# Fitting a helical minibinder to YfaE

The starting design is a 93-residue minibinder that lays its second and third helices across YfaE, a class I ribonucleotide reductase maintenance protein from Oceanospirillales.

Target sequence: MSIPRIKVNHFHTFYYQYEPTVLDSLEAQEIPAPYSCRGGYCGCCKVRLIDGEVEYVQESLVDLNDDEILTCCCVPKTHIEIELPED

Starting binder sequence: SMREARRIQGNLRLIEERIAEYEGIRDARYISMAEVLMMMETLQGHLVAVIHLIWMAEDLGDRRAERFYEELKSDLRSGQRRLMRLLKRVMAQ

Predicted starting complex, target first:
């Protein structure tokens, strides 16, 4: 498969560079993203998945809707688009 | 590589032994939260590496390697579920 692209808020697109999680990918691009525990139990890294699929690399205690992901617990499986809160 | 995957598999076996020891402890006060969290972090890193190995094996058409990595991925996820159960026991104390 080709290297997944990550698109943020309809504007920012970059290639996934094998970071441990999507949250790490966002931080590497200096994109502000919500988080607290980084462990999948608080829900603060929850964002909306607009398109694509992710693969979880950490179990989570947080209930998610079908269009939500925990950025601290997953990596992209396909090209993805996510929606983050804007300042 | 297959060498990296075998190293990960060996480390997983050691972690599984430690998990089994903790699963046998009835009083969660004797389960180290710090050690459970460290094992969870280790398995997460291994899982990410194996996922990338699967992608590489798919690109190369190496079905034997892909099958081995998929089995290792499944084993890693089982370990993560066991550690999460332990963490929940510790957090409930």
């Amino acid at each position: 498969m080709s290297i997944p692209r990550i698109k943020v808020n309809h504007f920012h697109t970059f290639y996934y560079q094998y970071e441990p999680t999507v949250l790490d990918s966002l931080e590497a691009q200096e994109i502000p993203a919500p988080y607290s525990c980084r462990g999948g139990y608080c829900g603060c890294c929850k964002v909306r998945l607009i398109d694509g699929e992710v693969e979880y690399v950490q179990e989570s205690l947080v209930d998610l809707n079908d269009d939500e992901i925990l950025t601290c617990c997953c990596v992209p499986k396909t090209h993805i688009e996510i929606e983050l809160p804007e300042d | 590589s297959m060498r990296e995957a075998r190293r990960i598999q060996g480390n997983l076996r050691l972690i599984e032994e430690r998990i089994a020891e903790y699963e046998g402890i009835r009083d969660a006060r004797y389960i180290s939260m710090a050690e459970v969290l460290m094992m969870m972090e280790t398995l997460q890193g291994h899982l990410v590496a194996v996922i990338h190995l699967i992608w590489m094996a798919e690109d190369l058409g190496d079905r034997r390697a892909e099958r081995f990595y998929e089995e290792l991925k499944s084993d890693l996820r089982s370990g993560q579920r066991r550690l999460m159960r332990l963490l929940k026991r510790v957090m409930a104390q």

On binder helix 2, Q44, L47 and V48 gather around the target's V57, while H52 and W55 meet the target's Y16 and Y18. Helix 3 follows the target's strand and loop from E55 to L61, offering K73, R77, Q80 and R81 to its acidic side chains and backbone.

Nothing here is measured: the structures are computed, and each mutation's effect is inferred from a prediction of the interface. Every round changes the running best and is judged against it.

## Round 1: L47→M

Binder L47, on helix 2, rests against V57 in a target loop. Swapping it for methionine is predicted to improve binding greatly, and M47 is carried forward.

M47 touches the same valine, so its flexible, unbranched chain may simply fit better. Elsewhere, binder R81 gains a salt bridge to target E59, and binder W55 trades target P4 for V75, suggesting that the interface settles a little differently.

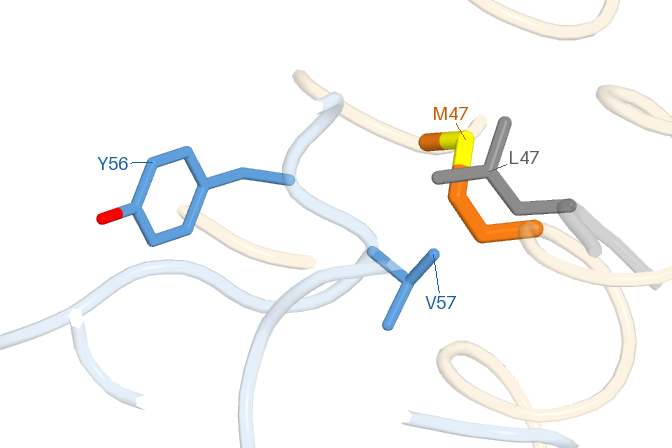
L47→M beside target Y56 and V57, with the old side chain in gray, the new one in orange and target residues in blue. Only one of the repeated predictions is pictured each time, with dashes for its possible hydrogen bonds; a bond that most other predictions lack is treated as absent in the text.

## Round 2: Q80→V

On helix 3, binder Q80 hydrogen-bonds to the backbone of target V57. Valine here is predicted to impair binding severely, so Q80 stays.

The variant cannot be placed reliably on the target, leaving its contacts unknown. A likely cause is that valine has neither the reach nor the polar group to make glutamine's bond.

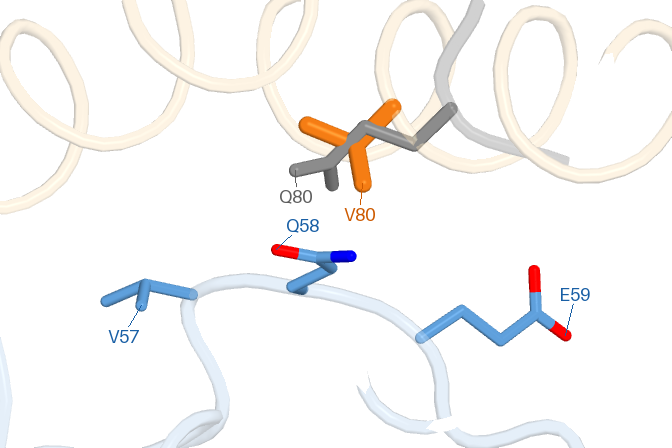
Q80→V, shown with target V57, Q58 and E59.

## Round 3: K88→Q

Near the end of helix 3, binder K88 leans on the target's loop residue L61. With glutamine, predicted binding is essentially unchanged, and the running best keeps K88.

Q88 also touches L61. The contact probably uses the side chain's carbon stem, with little need for a charged tip.

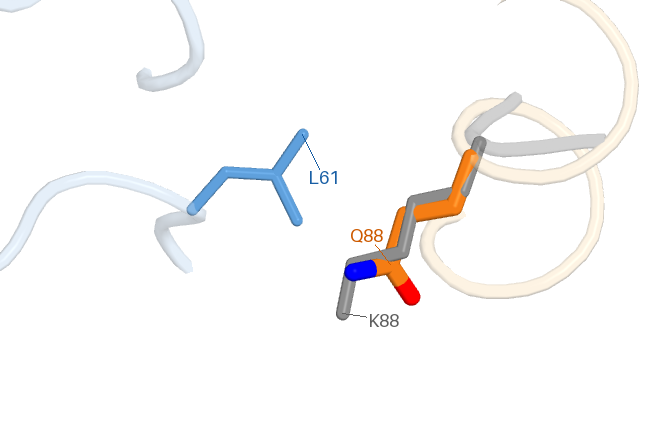
K88→Q next to target L61.

## Round 4: H52→V

Binder H52, on helix 2, hydrogen-bonds to target Y16 and lies against target Y18. The change to valine is predicted to impair binding sharply and is dropped.

No trustworthy arrangement of the complex emerges. Plausibly, a short, nonpolar side chain can neither reach across to these loop tyrosines nor offer a hydrogen bond.

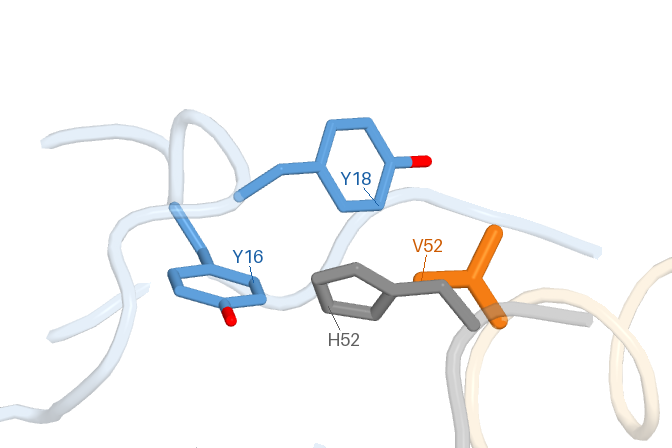
H52→V with target Y16 and Y18.

## Round 5: Q44→V

In the running best, Q44 on helix 2 contacts target V57 and Q58 and hydrogen-bonds to the backbone of target C72. Valine is predicted to impair binding, so glutamine remains.

V44 still meets V57 and Q58, but the backbone bond disappears, as does a contact between binder L87 and target Y41. The bond need not be the explanation: valine is also shorter and branches close to the backbone, a shape that helices tend to disfavor.

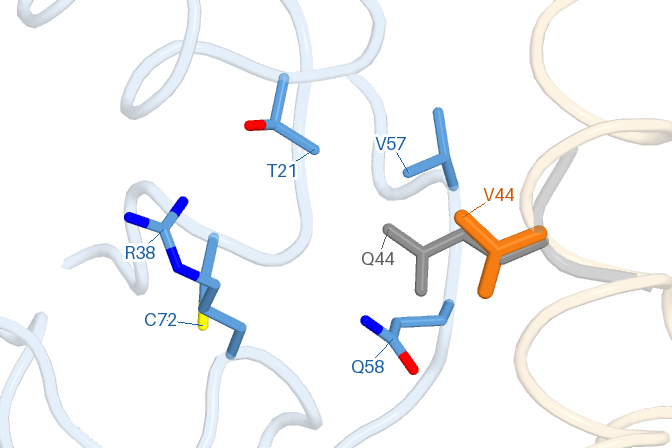
Q44→V among target T21, R38, V57, Q58 and C72.

## Round 6: K73→N

From helix 3, binder K73 forms a salt bridge with E55 on a target strand. Asparagine is predicted to impair binding by a wide margin, and K73 is retained.

N73 makes no consistent contact with the target. Shorter and uncharged, it presumably leaves the glutamate without an important partner.

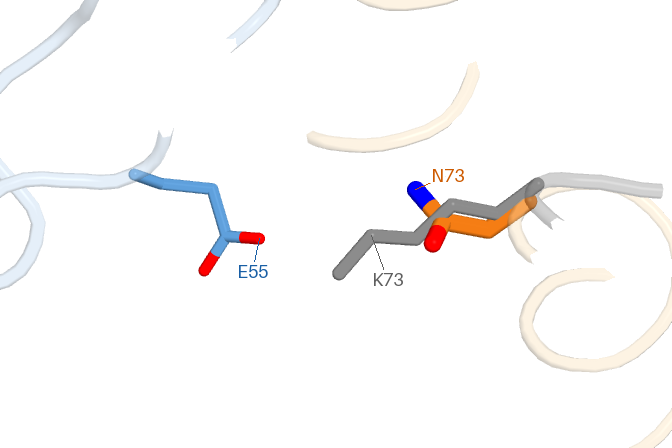
K73→N opposite target E55.

## Round 7: H52→R

Arginine replaces binder H52, the helix 2 residue that bonds to target Y16 and touches Y18. Predicted binding holds about level, and histidine stays in the running best.

R52 hydrogen-bonds to the backbone of Y18 instead, while binder L37 picks up a contact with target Y41. The bond to Y16 appears replaceable when the new side chain can still engage this loop.

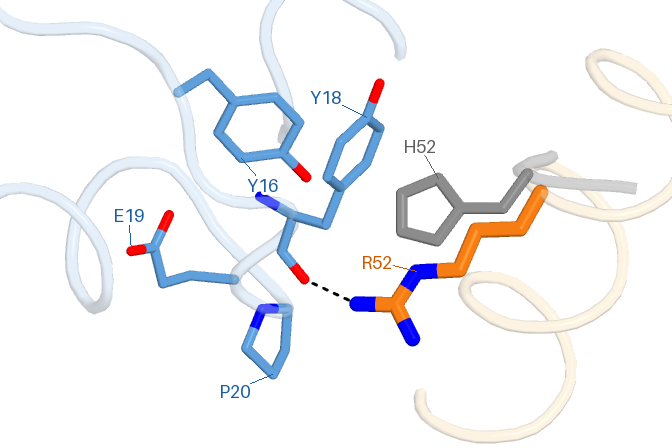
H52→R alongside target Y16, Y18, E19 and P20.

## Round 8: R81→D

Binder R81, on helix 3, lies along the target's loop residue E59 and forms a salt bridge with it. Reversing the charge with aspartate is predicted to impair binding, and the mutation is set aside.

D81 puts a negative charge close to E59, probably turning attraction into repulsion.

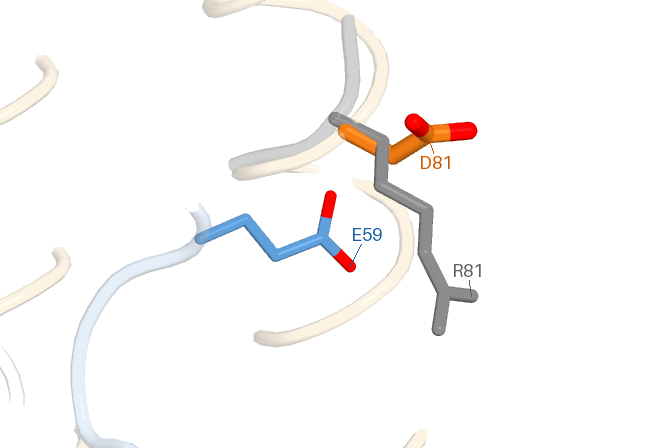
R81→D near target E59.

## Round 9: M91→Y

At the tip of helix 3, binder M91 only grazes target Y41. A tyrosine in its place is predicted to impair binding, so M91 remains.

Y91 finds no lasting partner. Binder W55, L87 and K88 lose touch with target V75, Y41 and L61, respectively, while W55 gains target P4. The bulky ring may shift how the binder sits, though the local contacts do not show why.

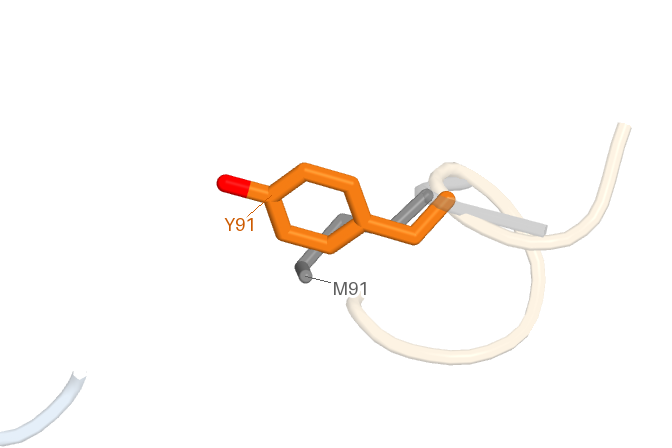
M91→Y, with the old binder overlaid on the new pose and no target residue near enough to draw.

## Round 10: H52→Y

Binder H52, the helix 2 partner of target Y16 and Y18, now becomes tyrosine. This makes little difference to predicted binding and is not carried forward.

Y52 lies against Y18 without bonding to Y16, and binder L37 again meets target Y41. Since histidine, arginine and tyrosine all serve where valine does not, the requirement seems to be a sizable side chain with some polarity that can reach Y18.

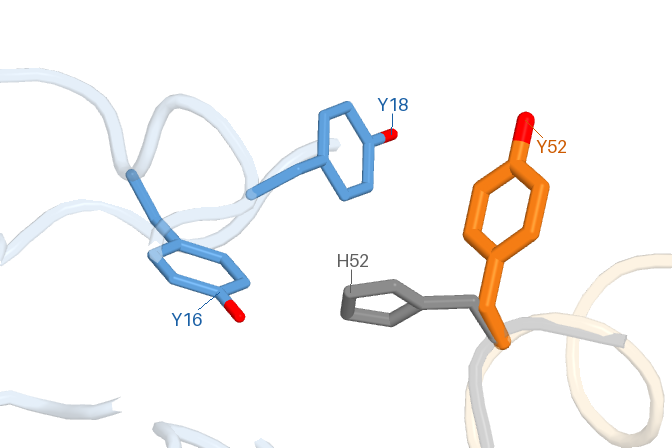
H52→Y beside target Y16 and Y18.

## Round 11: W55→V

The broad ring of binder W55, on helix 2, spans target M1, Y16, Y18 and V75. Valine is predicted to impair binding, and the tryptophan is kept.

V55 has no dependable target contact. The hydrogen bonds from binder H52 to target Y16 and from binder D59 to the target's M1 backbone also vanish, although binder L37 gains target Y41. Tryptophan likely both covers this patch and helps position its neighbors.

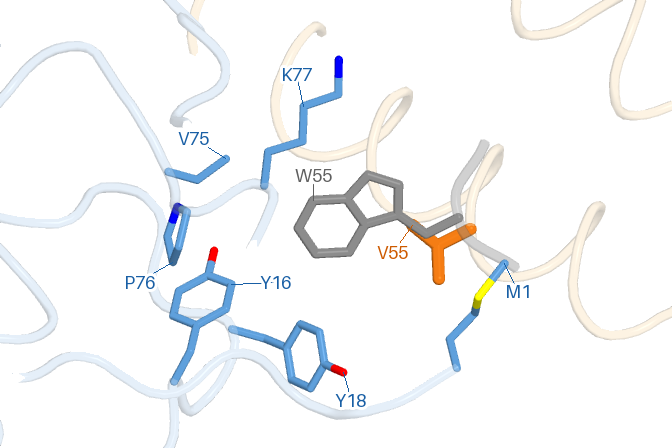
W55→V with target M1, Y16, Y18, V75, P76 and K77.

## Round 12: Q44→M

Methionine takes the place of binder Q44, which reaches from helix 2 to target V57, Q58 and the C72 backbone. Binding is predicted to stay much the same, so the running best is unchanged.

M44 keeps the contacts with V57 and Q58 but lacks the hydrogen bond, and binder W55 and L87 part from target V75 and Y41. Valine lacks the same bond and fares worse, which suggests that a long, flexible side chain matters here in itself.

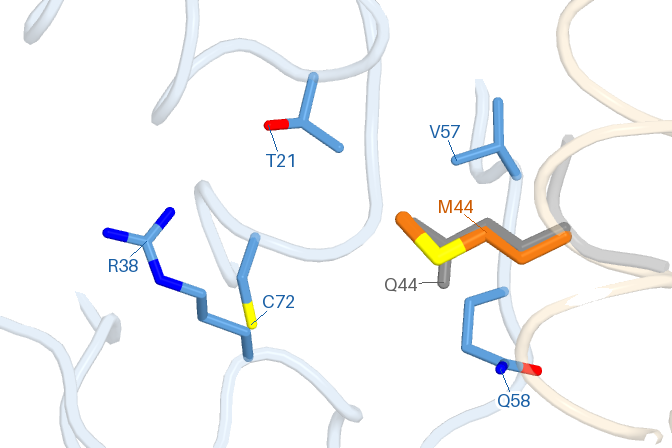
Q44→M amid target T21, R38, V57, Q58 and C72.

## Round 13: Q80→S

Binder Q80, helix 3's link to the backbone of target V57, becomes serine. The mutation is predicted to impair binding and is discarded.

S80 merely brushes target E59, and binder W55 shifts from target V75 to P4. Serine costs less than valine, perhaps because it is polar, but neither seems long enough to stand in for glutamine.

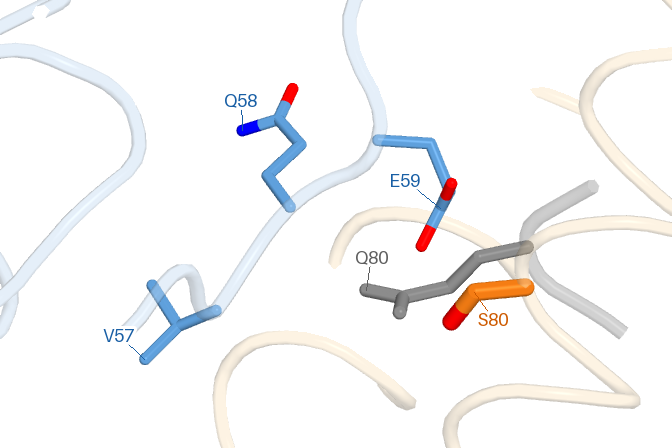
Q80→S near target V57, Q58 and E59.

## Round 14: Q44→K

On helix 2, binder Q44 changes to lysine at the spot where it touches target V57 and Q58 and bonds to the C72 backbone. This is predicted to improve binding, and K44 joins M47 in the running best.

K44 preserves those contacts and adds a hydrogen bond to the backbone of target R38. Lysine apparently combines a long, methionine-like stem with a charged tip that can donate hydrogen bonds to carbonyls in separate target loops.

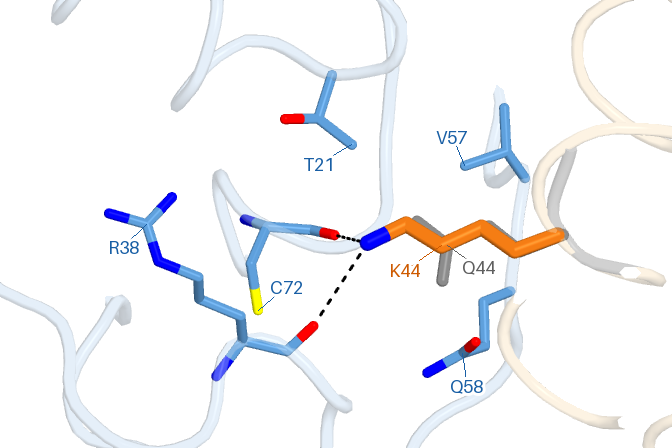
Q44→K with target T21, R38, V57, Q58 and C72.

## Round 15: R77→Y

In the running best, R77 on helix 3 hydrogen-bonds to the backbone of target Y56 and rests against target E59. Tyrosine is predicted to impair binding, so arginine stays.

Y77 still touches E59 but loses the bond to the strand. A new contact between binder Q80 and target Q58 evidently does not compensate. Removing a positive charge beside this acidic stretch may add to the cost.

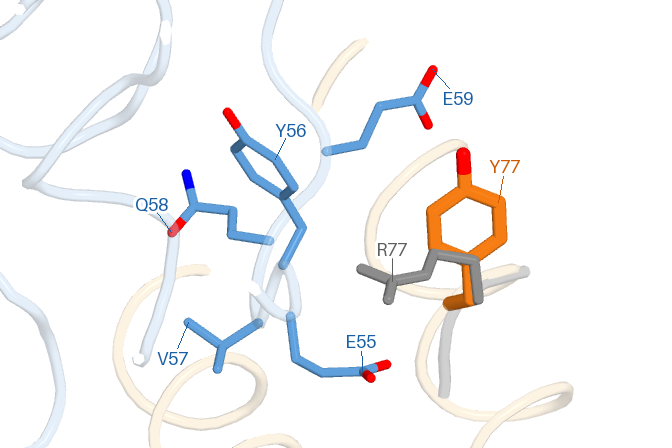
R77→Y along target E55, Y56, V57, Q58 and E59.

## Round 16: M47→F

Binder M47, on helix 2, sits against target V57. Putting phenylalanine there is predicted to impair binding, and M47 is retained.

F47 also contacts V57, while binder W55 moves from target V75 to P4 and binder M84 gains target S60. Leucine, methionine and phenylalanine all reach the same valine, so that contact cannot explain their differences. Methionine may adapt to the space better than a branched chain or rigid ring.

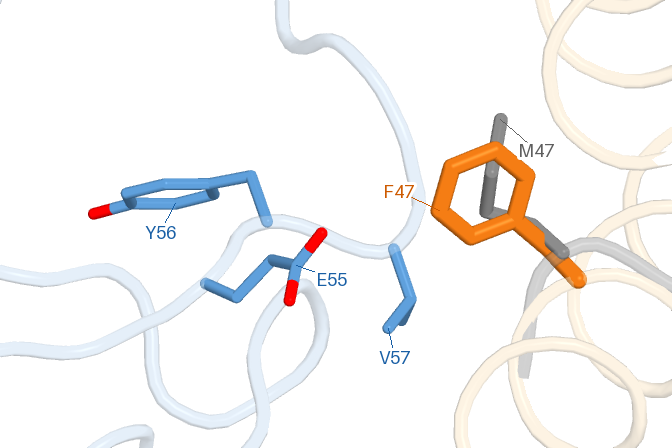
M47→F beside target E55, Y56 and V57.

## Round 17: D59→E

Binder D59, on helix 2, touches M1 at the start of the target chain. Lengthening it to glutamate has no clear effect on predicted binding, and D59 remains.

E59 on the binder hydrogen-bonds to the M1 backbone. Aspartate makes that bond in the starting design too, so the extra reach probably adds little.

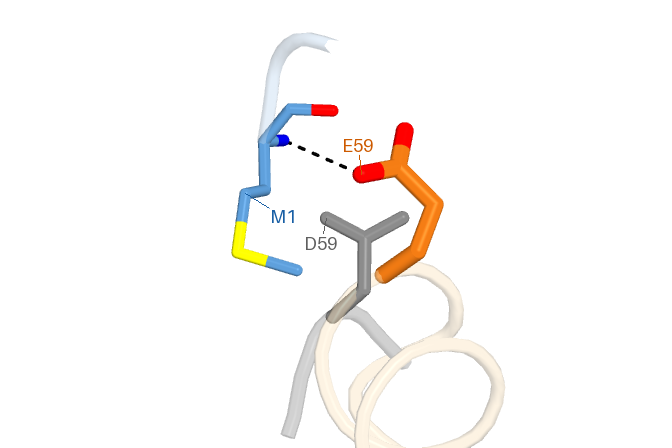
Binder D59→E next to target M1.

## Round 18: V48→T

Binder V48, on helix 2, contacts the target's loop residues P20 and V57. Threonine is predicted to improve binding substantially, and T48 enters the running best.

T48 no longer touches V57, but it stays against P20 and hydrogen-bonds to its backbone. Binder M84 gains target E59, while binder K88 loses target L61. Threonine is close to valine in shape, so the benefit likely comes from a hydroxyl that satisfies the proline's carbonyl without needing more room.

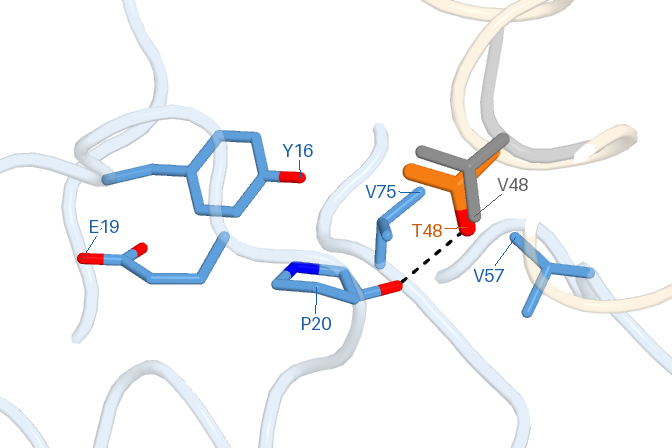
V48→T among target Y16, E19, P20, V57 and V75.

## The resulting design

The overall best carries Q44→K/L47→M/V48→T, all on helix 2. Together these mutations are predicted to improve binding greatly over the start, and the interface is modelled with confidence.

Final binder sequence: SMREARRIQGNLRLIEERIAEYEGIRDARYISMAEVLMMMETLKGHMTAVIHLIWMAEDLGDRRAERFYEELKSDLRSGQRRLMRLLKRVMAQ

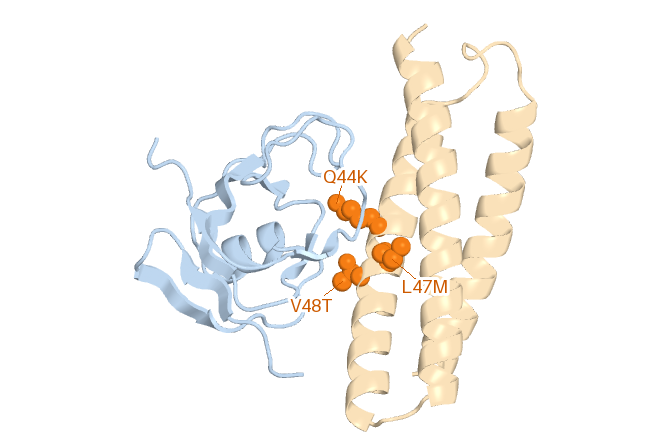
The whole final complex, with the target in pale blue, the binder in pale orange and the side chains changed by Q44→K/L47→M/V48→T as orange spheres.

## What YfaE wants from a binder

The predictions favor side chains that reach the target's exposed backbone: lysine at binder position 44 for target R38 and C72, threonine at 48 for P20, arginine at 77 for Y56 and glutamine at 80 for V57.

Around those hydrogen bonds, they favor a flexible methionine at binder position 47 against target V57, a broad tryptophan at 55 over the target's tyrosine patch, and histidine, arginine or tyrosine at 52 beside target Y18. Positive charges at binder positions 73 and 81 suit target E55 and E59. Binder positions 59 and 88 tolerate the modest changes tried.

The predictions argue against valine at binder positions 44, 52, 55 and 80, serine at 80, asparagine at 73 and a negative charge at 81. Adding aromatic rings at 47, 77 or 91 is also expected to weaken binding. On this surface, side chains seem to do best when their length and polarity match a particular partner on the target.